Client: How does a binder grip a site where leucines and a tryptophan lie among charged side chains and a serine-rich loop? The target is MhqR, an HTH-type transcriptional regulator from Ferrimicrobium.

Target sequence: MQECASSKVKTATLGAFRSLLGAHARLLWQLDLELNASHGLSFADFEVLLHLYSAEGGELRLSELAELALVSRSALSRRIDSLVGQGWVSRRSCPTDRRGTFAVLTETGRMKVDESVVTHDAVLTRMLSKRLGDEDLGTLQKMLDEVVDRE

Starting 91-residue minibinder: MNARKILDLTLELFNRAGVPVDEDEFFNFGYAMYAELKSQNQEDEETKREFVKHFLRFLFFYFGGGSQEEFDRLLSSISPEEFQEFLDLLD

In silico complex, binder last:
């Protein structure tokens, strides 16, 4: 006889889940608000630019970028088209793999990150660094990495 | 129930504008964003209007709705009566 899996979630689990959702929502709201106000950027666009900025050579495969995105996967292609239209990103096809397309940060896109990352960092410092301290931030990262890892 | 009503209005607006959304993802994320919108509640009506616009702009870009020009067009398509409905649901 197969034992029935419990459908009841422990109070501690629900509490942690709600706190994670709340923190995520609050951070994204504030990042988007201040990036838009200071630089005319959505957080969703800034995050794509930041991933590219951080990558070797300023480029990533679209498949890699989709995995790194903090926004819906359905949105990535439209977002890339918008960023190309702004002149911040270009597309590069892989000569040896026709399905391989890279998003490439342009010089103008790099300059946009340079000016906007100050705002991004200030928000994170105010909302995370000053509230949690370095030891607690390290512990938080380790705990969340456990949740993100698949078996 | 105001959270659900605001999200229903937003989804209807996005559907009118041709913004492709997965409804389950939209509502799951949207409830969290409504909580942020509500926490920004202000007595000043002009500030309330700006936060509603921010809420809509955030969700529009998050779901890949398009360019700033497309968002501006979406925003212009909202009648004063519809926009007042958003404001009333914040109270």
């Amino acid at each position: 006889m197969q034992e029935c899996a419990s459908s009841k979630v422990k109070t501690a689990t629900l509490g942690a889940f709600r706190s994670l959702l709340g923190a995520h929502a609050r951070l994204l709201w504030q990042l988007d608000l201040e990036l838009n106000a200071s630089h005319g950027l959505s957080f969703a666009d800034f995050e794509v630019l930041l991933h590219l900025y951080s990558a070797e050579g300023g480029e990533l495969r679209l498949s890699e970028l989709a995995e790194l995105a903090l926004v819906s996967r359905s949105a990535l292609s439209r977002r890339i088209d918008s960023l190309v239209g702004q002149g911040w990103v270009s597309r590069r096809s892989c000569p040896t793999d026709r399905r391989g397309t890279f998003a490439v940060l342009t010089e103008t896109g790099r300059m946009k990150v340079d000016e906007s990352v100050v705002t991004h960092d200030a928000v994170l410092t105010r909302m995370l660094s000053k509230r949690l301290g370095d030891e607690d931030l390290g512990t938080l990262q380790k705990m969340l990495d456990e949740v993100v890892d698949r078996e | 129930m105001n959270a659900r009503k605001i999200l229903d209005l937003t989804l209807e607006l996005f559907n009118r504008a041709g913004v492709p959304v997965d409804e389950d993802e939209f509502f799951n994320f949207g409830y969290a964003m409504y909580a942020e919108l509500k926490s920004q509640n202000q007595e000043d009506e002009e500030t309330k209007r700006e936060f509603v616009k921010h809420f809509l702009r955030f969700l529009f870009f998050y779901f890949g709705g398009g360019s700033q020009e497309e968002f501006d067009r979406l925003l212009s398509s909202i009648s004063p009566e519809e926009f007042q409905e958003f404001l009333d649901l914040l109270d």

Consultant: It has to cover greasy surface while leaving polar groups with partners. Every structure and binding effect here is computed, not measured. Each design mutates the parent, the best binder so far, and is compared with it.

Client: Could H54->W, F55->I, F58->H and Y62->T, all in helix 3, weaken the interaction?

Consultant: Yes, a large loss is predicted, with no reliable bound structure. In the parent, H54 and F55 rest against target W29, F58 against L28 and D32, and Y62 against V71. Reshaping so much of that face probably spoils the fit, though no single mutation can be blamed.

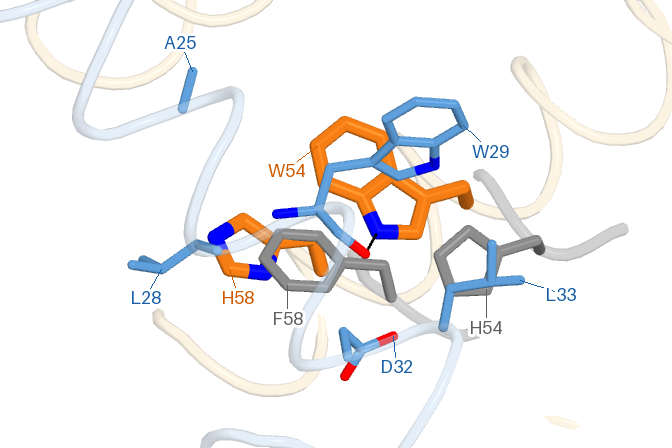
H54->W and F58->H near target L28, W29 and D32, with old side chains gray, new ones orange and target residues blue. Throughout, dashed lines are the polar contacts of just the one model drawn; some don't hold up in repeat predictions, and the text doesn't count them.

Client: Tell me whether F61->Q gains or loses affinity.

Consultant: Neither; predicted affinity is about the same, so the parent stays. This helix 3 residue stops touching target S42 but keeps its backbone hydrogen bond to R79, suggesting that the ring is dispensable.

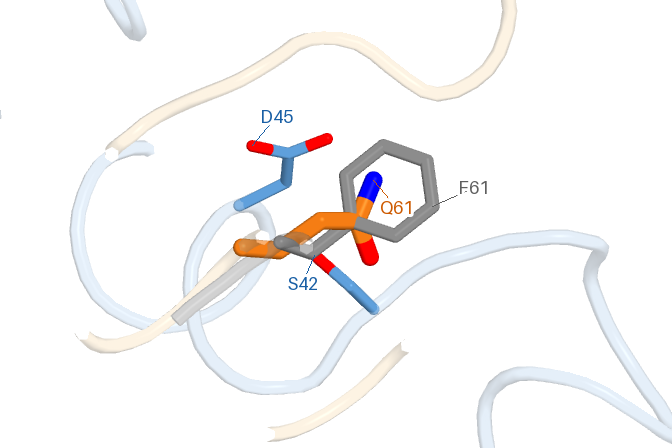
F61->Q beside target S42 and D45.

Client: Is combining P20->A, E36->V, F55->I and F63->N favourable?

Consultant: No, it is predicted to be very unfavourable, and no credible complex emerges. Valine cannot keep binder E36's salt bridge to target R26, while the proline against target R78 and a ring against W29 also go. Any of these could contribute.

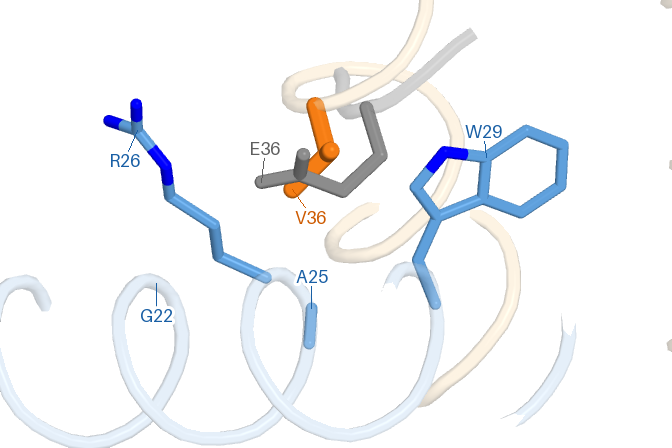
E36->V near target A25, R26 and W29.

Client: Could F55->V alone weaken binding?

Consultant: Yes, the prediction is far worse, with the binder's placement uncertain. A short, branched valine probably cannot cover target W29 as phenylalanine does. Isoleucine may have the same shortcoming in the earlier designs.

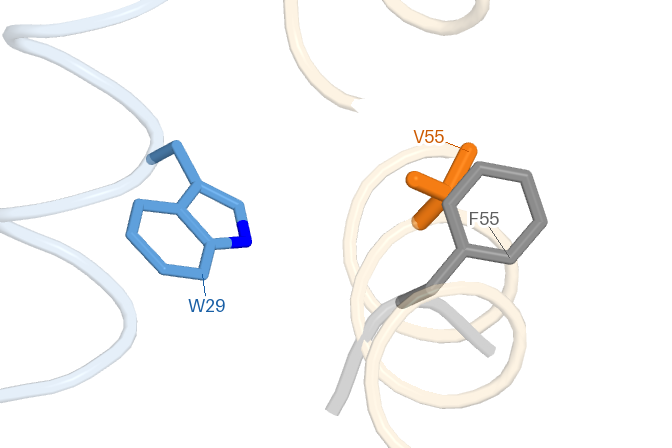
F55->V beside target W29.

Client: Does Y62->E gain or lose affinity?

Consultant: Neither, by prediction, and it is not kept. The contact with target V71 goes, but the backbone hydrogen bond to R79 survives, and binder F29 picks up target H24. The tyrosine ring appears replaceable.

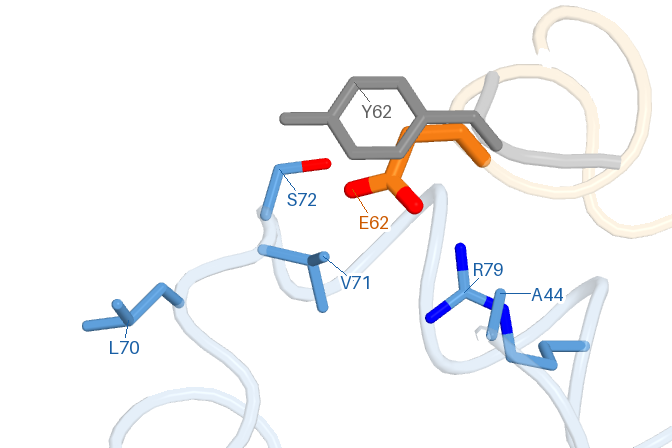
Y62->E near target A44, V71 and R79.

Client: Would F29->Y, F51->N, F61->Q and Y62->N together be favourable?

Consultant: Yes, a large gain is predicted, and this becomes the parent. Where binder Y62 leaned on target V71, N62 hydrogen-bonds to target D32 and the backbone of F43 and A44, a role suited to a small amide that both donates and accepts. Binder Y29 shifts from target L28 to H24, N51 largely lets go of W29, and Q61 still touches S42.

Elsewhere, binder F63 meets target V71 and E70 forms a salt bridge with R78, though R57 loses its hydrogen bond to N36. The N62 network is a plausible cause, but its effect is not isolated.

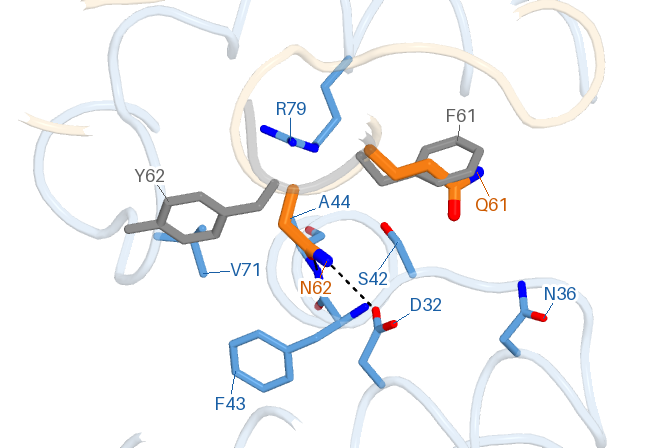
Y62->N and F61->Q near target D32, S42, F43, A44 and R79.

Client: Might H54->Q weaken the interaction?

Consultant: Unlikely; it is expected to stay similar, and the parent keeps histidine. Both side chains lie against target W29 and L33 and hydrogen-bond to D32, so the amide seems able to stand in for the ring.

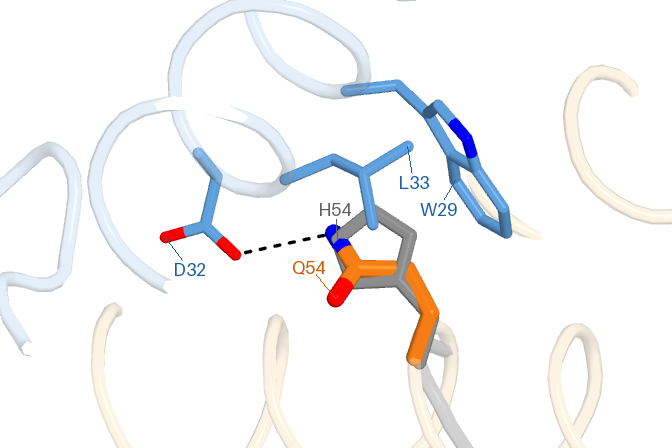
H54->Q beside target W29, D32 and L33.

Client: Tell me whether E25->L, Y29->H, E36->R and Q40->E raise or lower affinity.

Consultant: They lower predicted affinity sharply. In helix 2, L25 gives up glutamate's hydrogen bonds to target S72 and S74, H29 only grazes H24, and R36 puts a positive charge beside R26 where there was a salt bridge. Binder E40, in the following loop, gains a hydrogen bond to target W29, apparently too little to offset the repulsion and lost contacts.

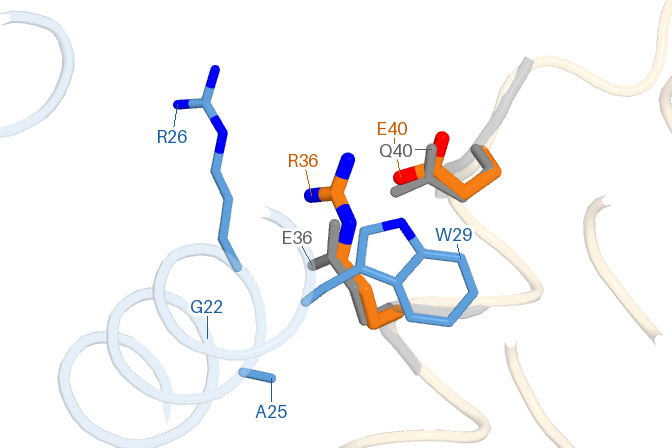
E36->R and Q40->E near target R26 and W29.

Client: Could you say whether F63->Y is favourable?

Consultant: It is predicted to be unfavourable. This helix 3 position loses its contact with target V71, and binder E25 and Y29 lose their serine hydrogen bonds and H24 contact, respectively. Perhaps the added hydroxyl fits poorly and shifts the binder against the target loop.

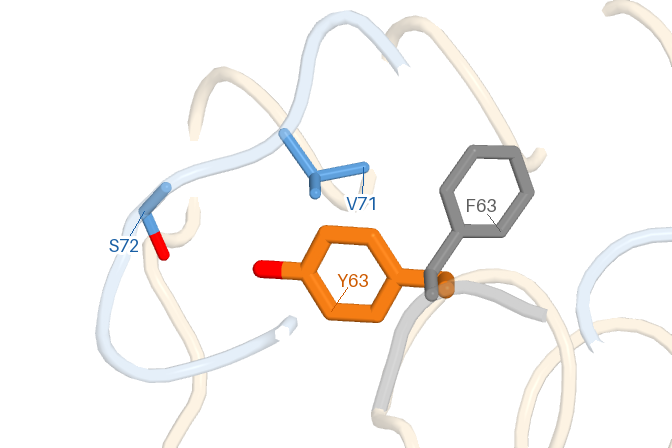
F63->Y beside target V71 and S72.

Client: Could V19->E, G64->I, S67->N and E70->N weaken binding?

Consultant: Yes, modelled binding is far weaker. Binder loop residue E19 gains a salt bridge to target R78 as N70 in helix 4 loses one, while I64 keeps its backbone bond to R78 and N67 stays peripheral. Farther away, binder E25 loses its hydrogen bonds to both serines, and N62 its bond to target D32. Extra bulk replacing glycine might displace the binder, but these mutations cannot be separated.

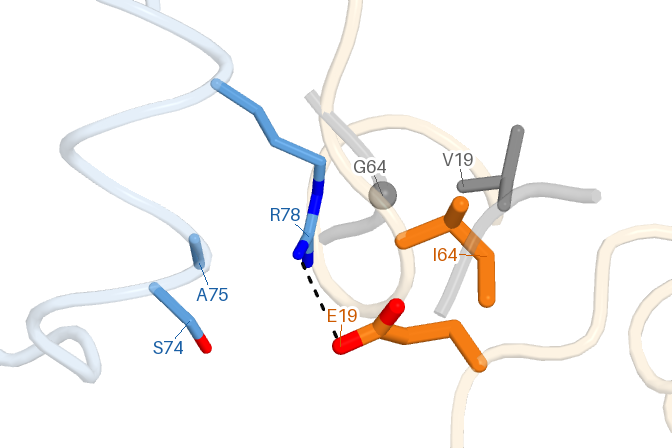
G64->I and V19->E near target S74, A75 and R78.

Client: Does Q68->S gain or lose affinity?

Consultant: It loses predicted affinity. Binder Q68 in helix 4 only brushes target N36, and serine makes no lasting contact. Binder E25's serine bonds and F63's contact with target V71 also disappear, which the local change does not explain.

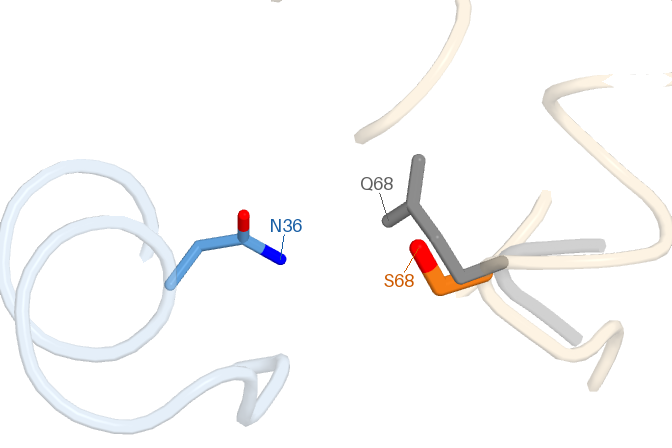
Q68->S near target N36.

Client: Are S39->T, Q40->D, F58->E and F63->Y favourable together?

Consultant: No, the prediction is much worse and gives no dependable arrangement. In the parent, F58 covers target L28 and D32, so glutamate would plausibly put a negative charge beside both a greasy side chain and another acid. The design also alters binder Q40, which touches target W29, and includes F63->Y, unfavourable by itself.

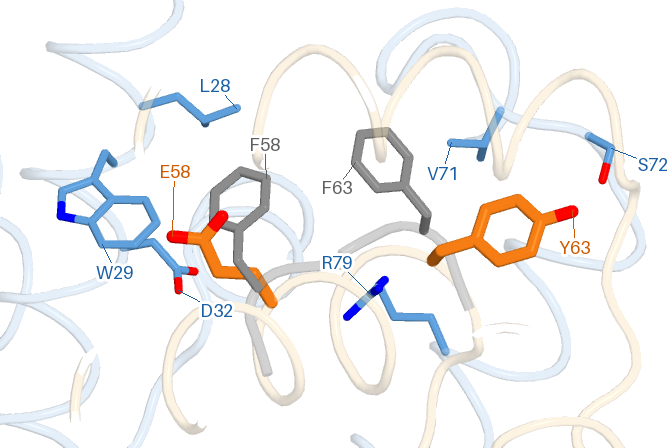
F58->E and F63->Y near target L28, D32 and V71.

Client: Could F63->V weaken the interaction?

Consultant: Unlikely; it is expected to strengthen it, and this becomes the parent. The ring's contact with target V71 gives way to a hydrogen bond from the V63 backbone to target S72, and binder E25 gains one to the backbone of target R73. A smaller side chain may let this loop settle closer, consistent with the larger tyrosine faring worse.

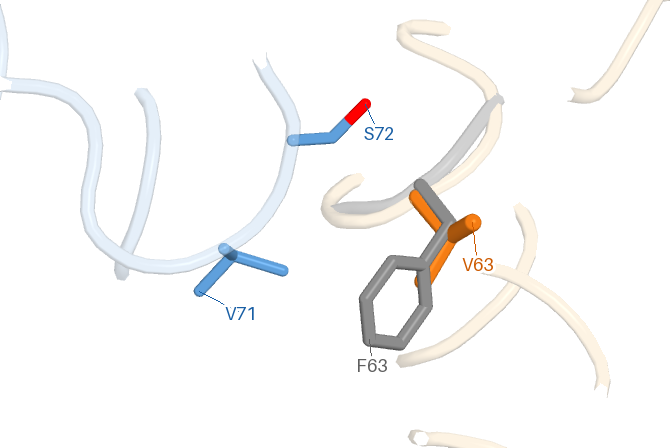
F63->V beside target V71 and S72.

Client: Which way does affinity go with D22->N, L37->Q, R57->K and V63->A?

Consultant: Steeply down in the prediction, with no well-defined complex. Glutamine makes binder L37's contact with target W29 polar, lysine may not reproduce R57's reach across target D32 and N36, and alanine trims position 63 further. Binder D22 scarcely meets the target. Which mutation matters most is unresolved.

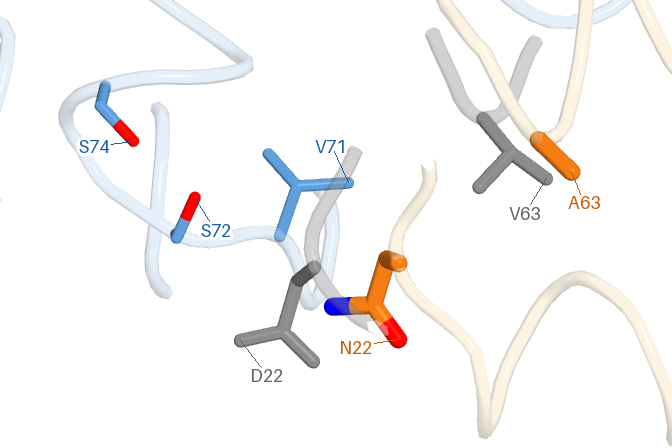
V63->A and D22->N near target V71, S72 and S74.

Client: Would E23->L, A32->L and G66->A be favourable?

Consultant: Yes, predicted binding improves, and all three pass into the parent. In helix 2, A32 hardly reaches target A25, whereas leucine nestles against both L21 and A25. Binder L23 makes no stable contact, and loop residue A66 only skims target R78, as glycine did. Added hydrophobic burial at 32 is the likeliest explanation, though it is not tested alone.

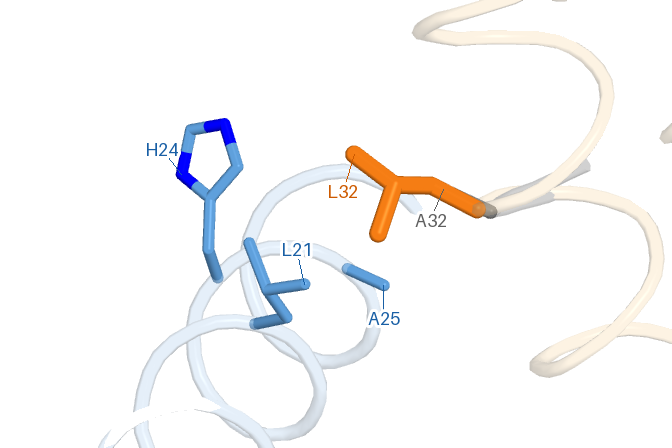
A32->L near target L21, H24 and A25.

Client: Could E25->Y, L32->V and N51->Y weaken binding?

Consultant: Yes, a large loss is expected, so the parent stays. Binder Y25 touches target L70 and V71 and bonds to the L70 backbone, but abandons glutamate's hydrogen bonds to S72, R73 and S74. Binder V32 no longer reaches target L21, and V63 loses its bond to S72. New packing of binder Y51 against target W29 evidently does not compensate.

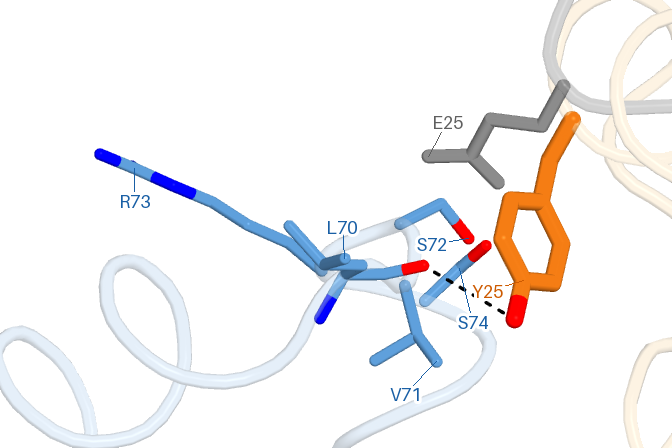
E25->Y beside the target loop from L70 to S74.

Client: Which design is best overall?

Consultant: The one carrying E23->L, F29->Y, A32->L, F51->N, F61->Q, Y62->N, F63->V and G66->A. It is predicted to bind far better than the start, with a confidently modelled interface.

Its sequence: MNARKILDLTLELFNRAGVPVDLDEFFNYGYLMYAELKSQNQEDEETKRENVKHFLRFLFQNVGGASQEEFDRLLSSISPEEFQEFLDLLD

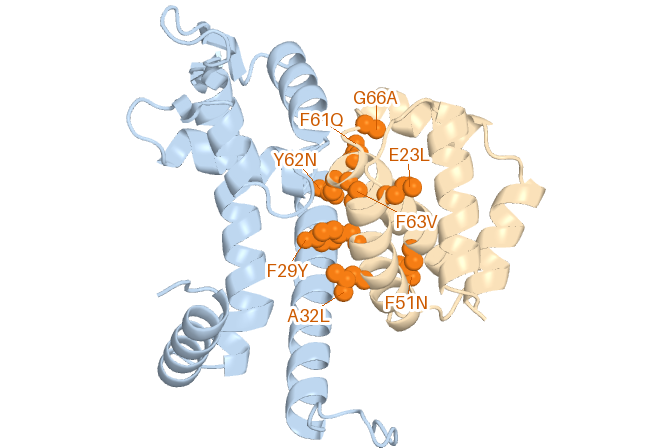
The final complex, with the target pale blue, the binder pale orange and side chains that differ from the start as orange spheres.

Client: What does this target want from a binder?

Consultant: The predictions favour hydrophobic cover along the target helix: an aromatic F55 and an aliphatic L37 on target W29, F58 on L28, and a leucine at 32 reaching L21 and A25. Around that, they favour matched polar partners: binder E25 at the S72 to S74 loop, a small amide at 62 by D32 and the F43 and A44 backbone, and salt bridges from E36 to target R26, R57 to D32 and E70 to R78.

Binder position 63 does best with valine among the residues tried, while 54 and 61 tolerate glutamine. The predictions argue against valine at 55, tyrosine at 63 and serine at 68. Less directly, from combined mutations, they also discourage placing like charges beside target R26 or D32, or trading E25's hydrogen bonds for greasy bulk.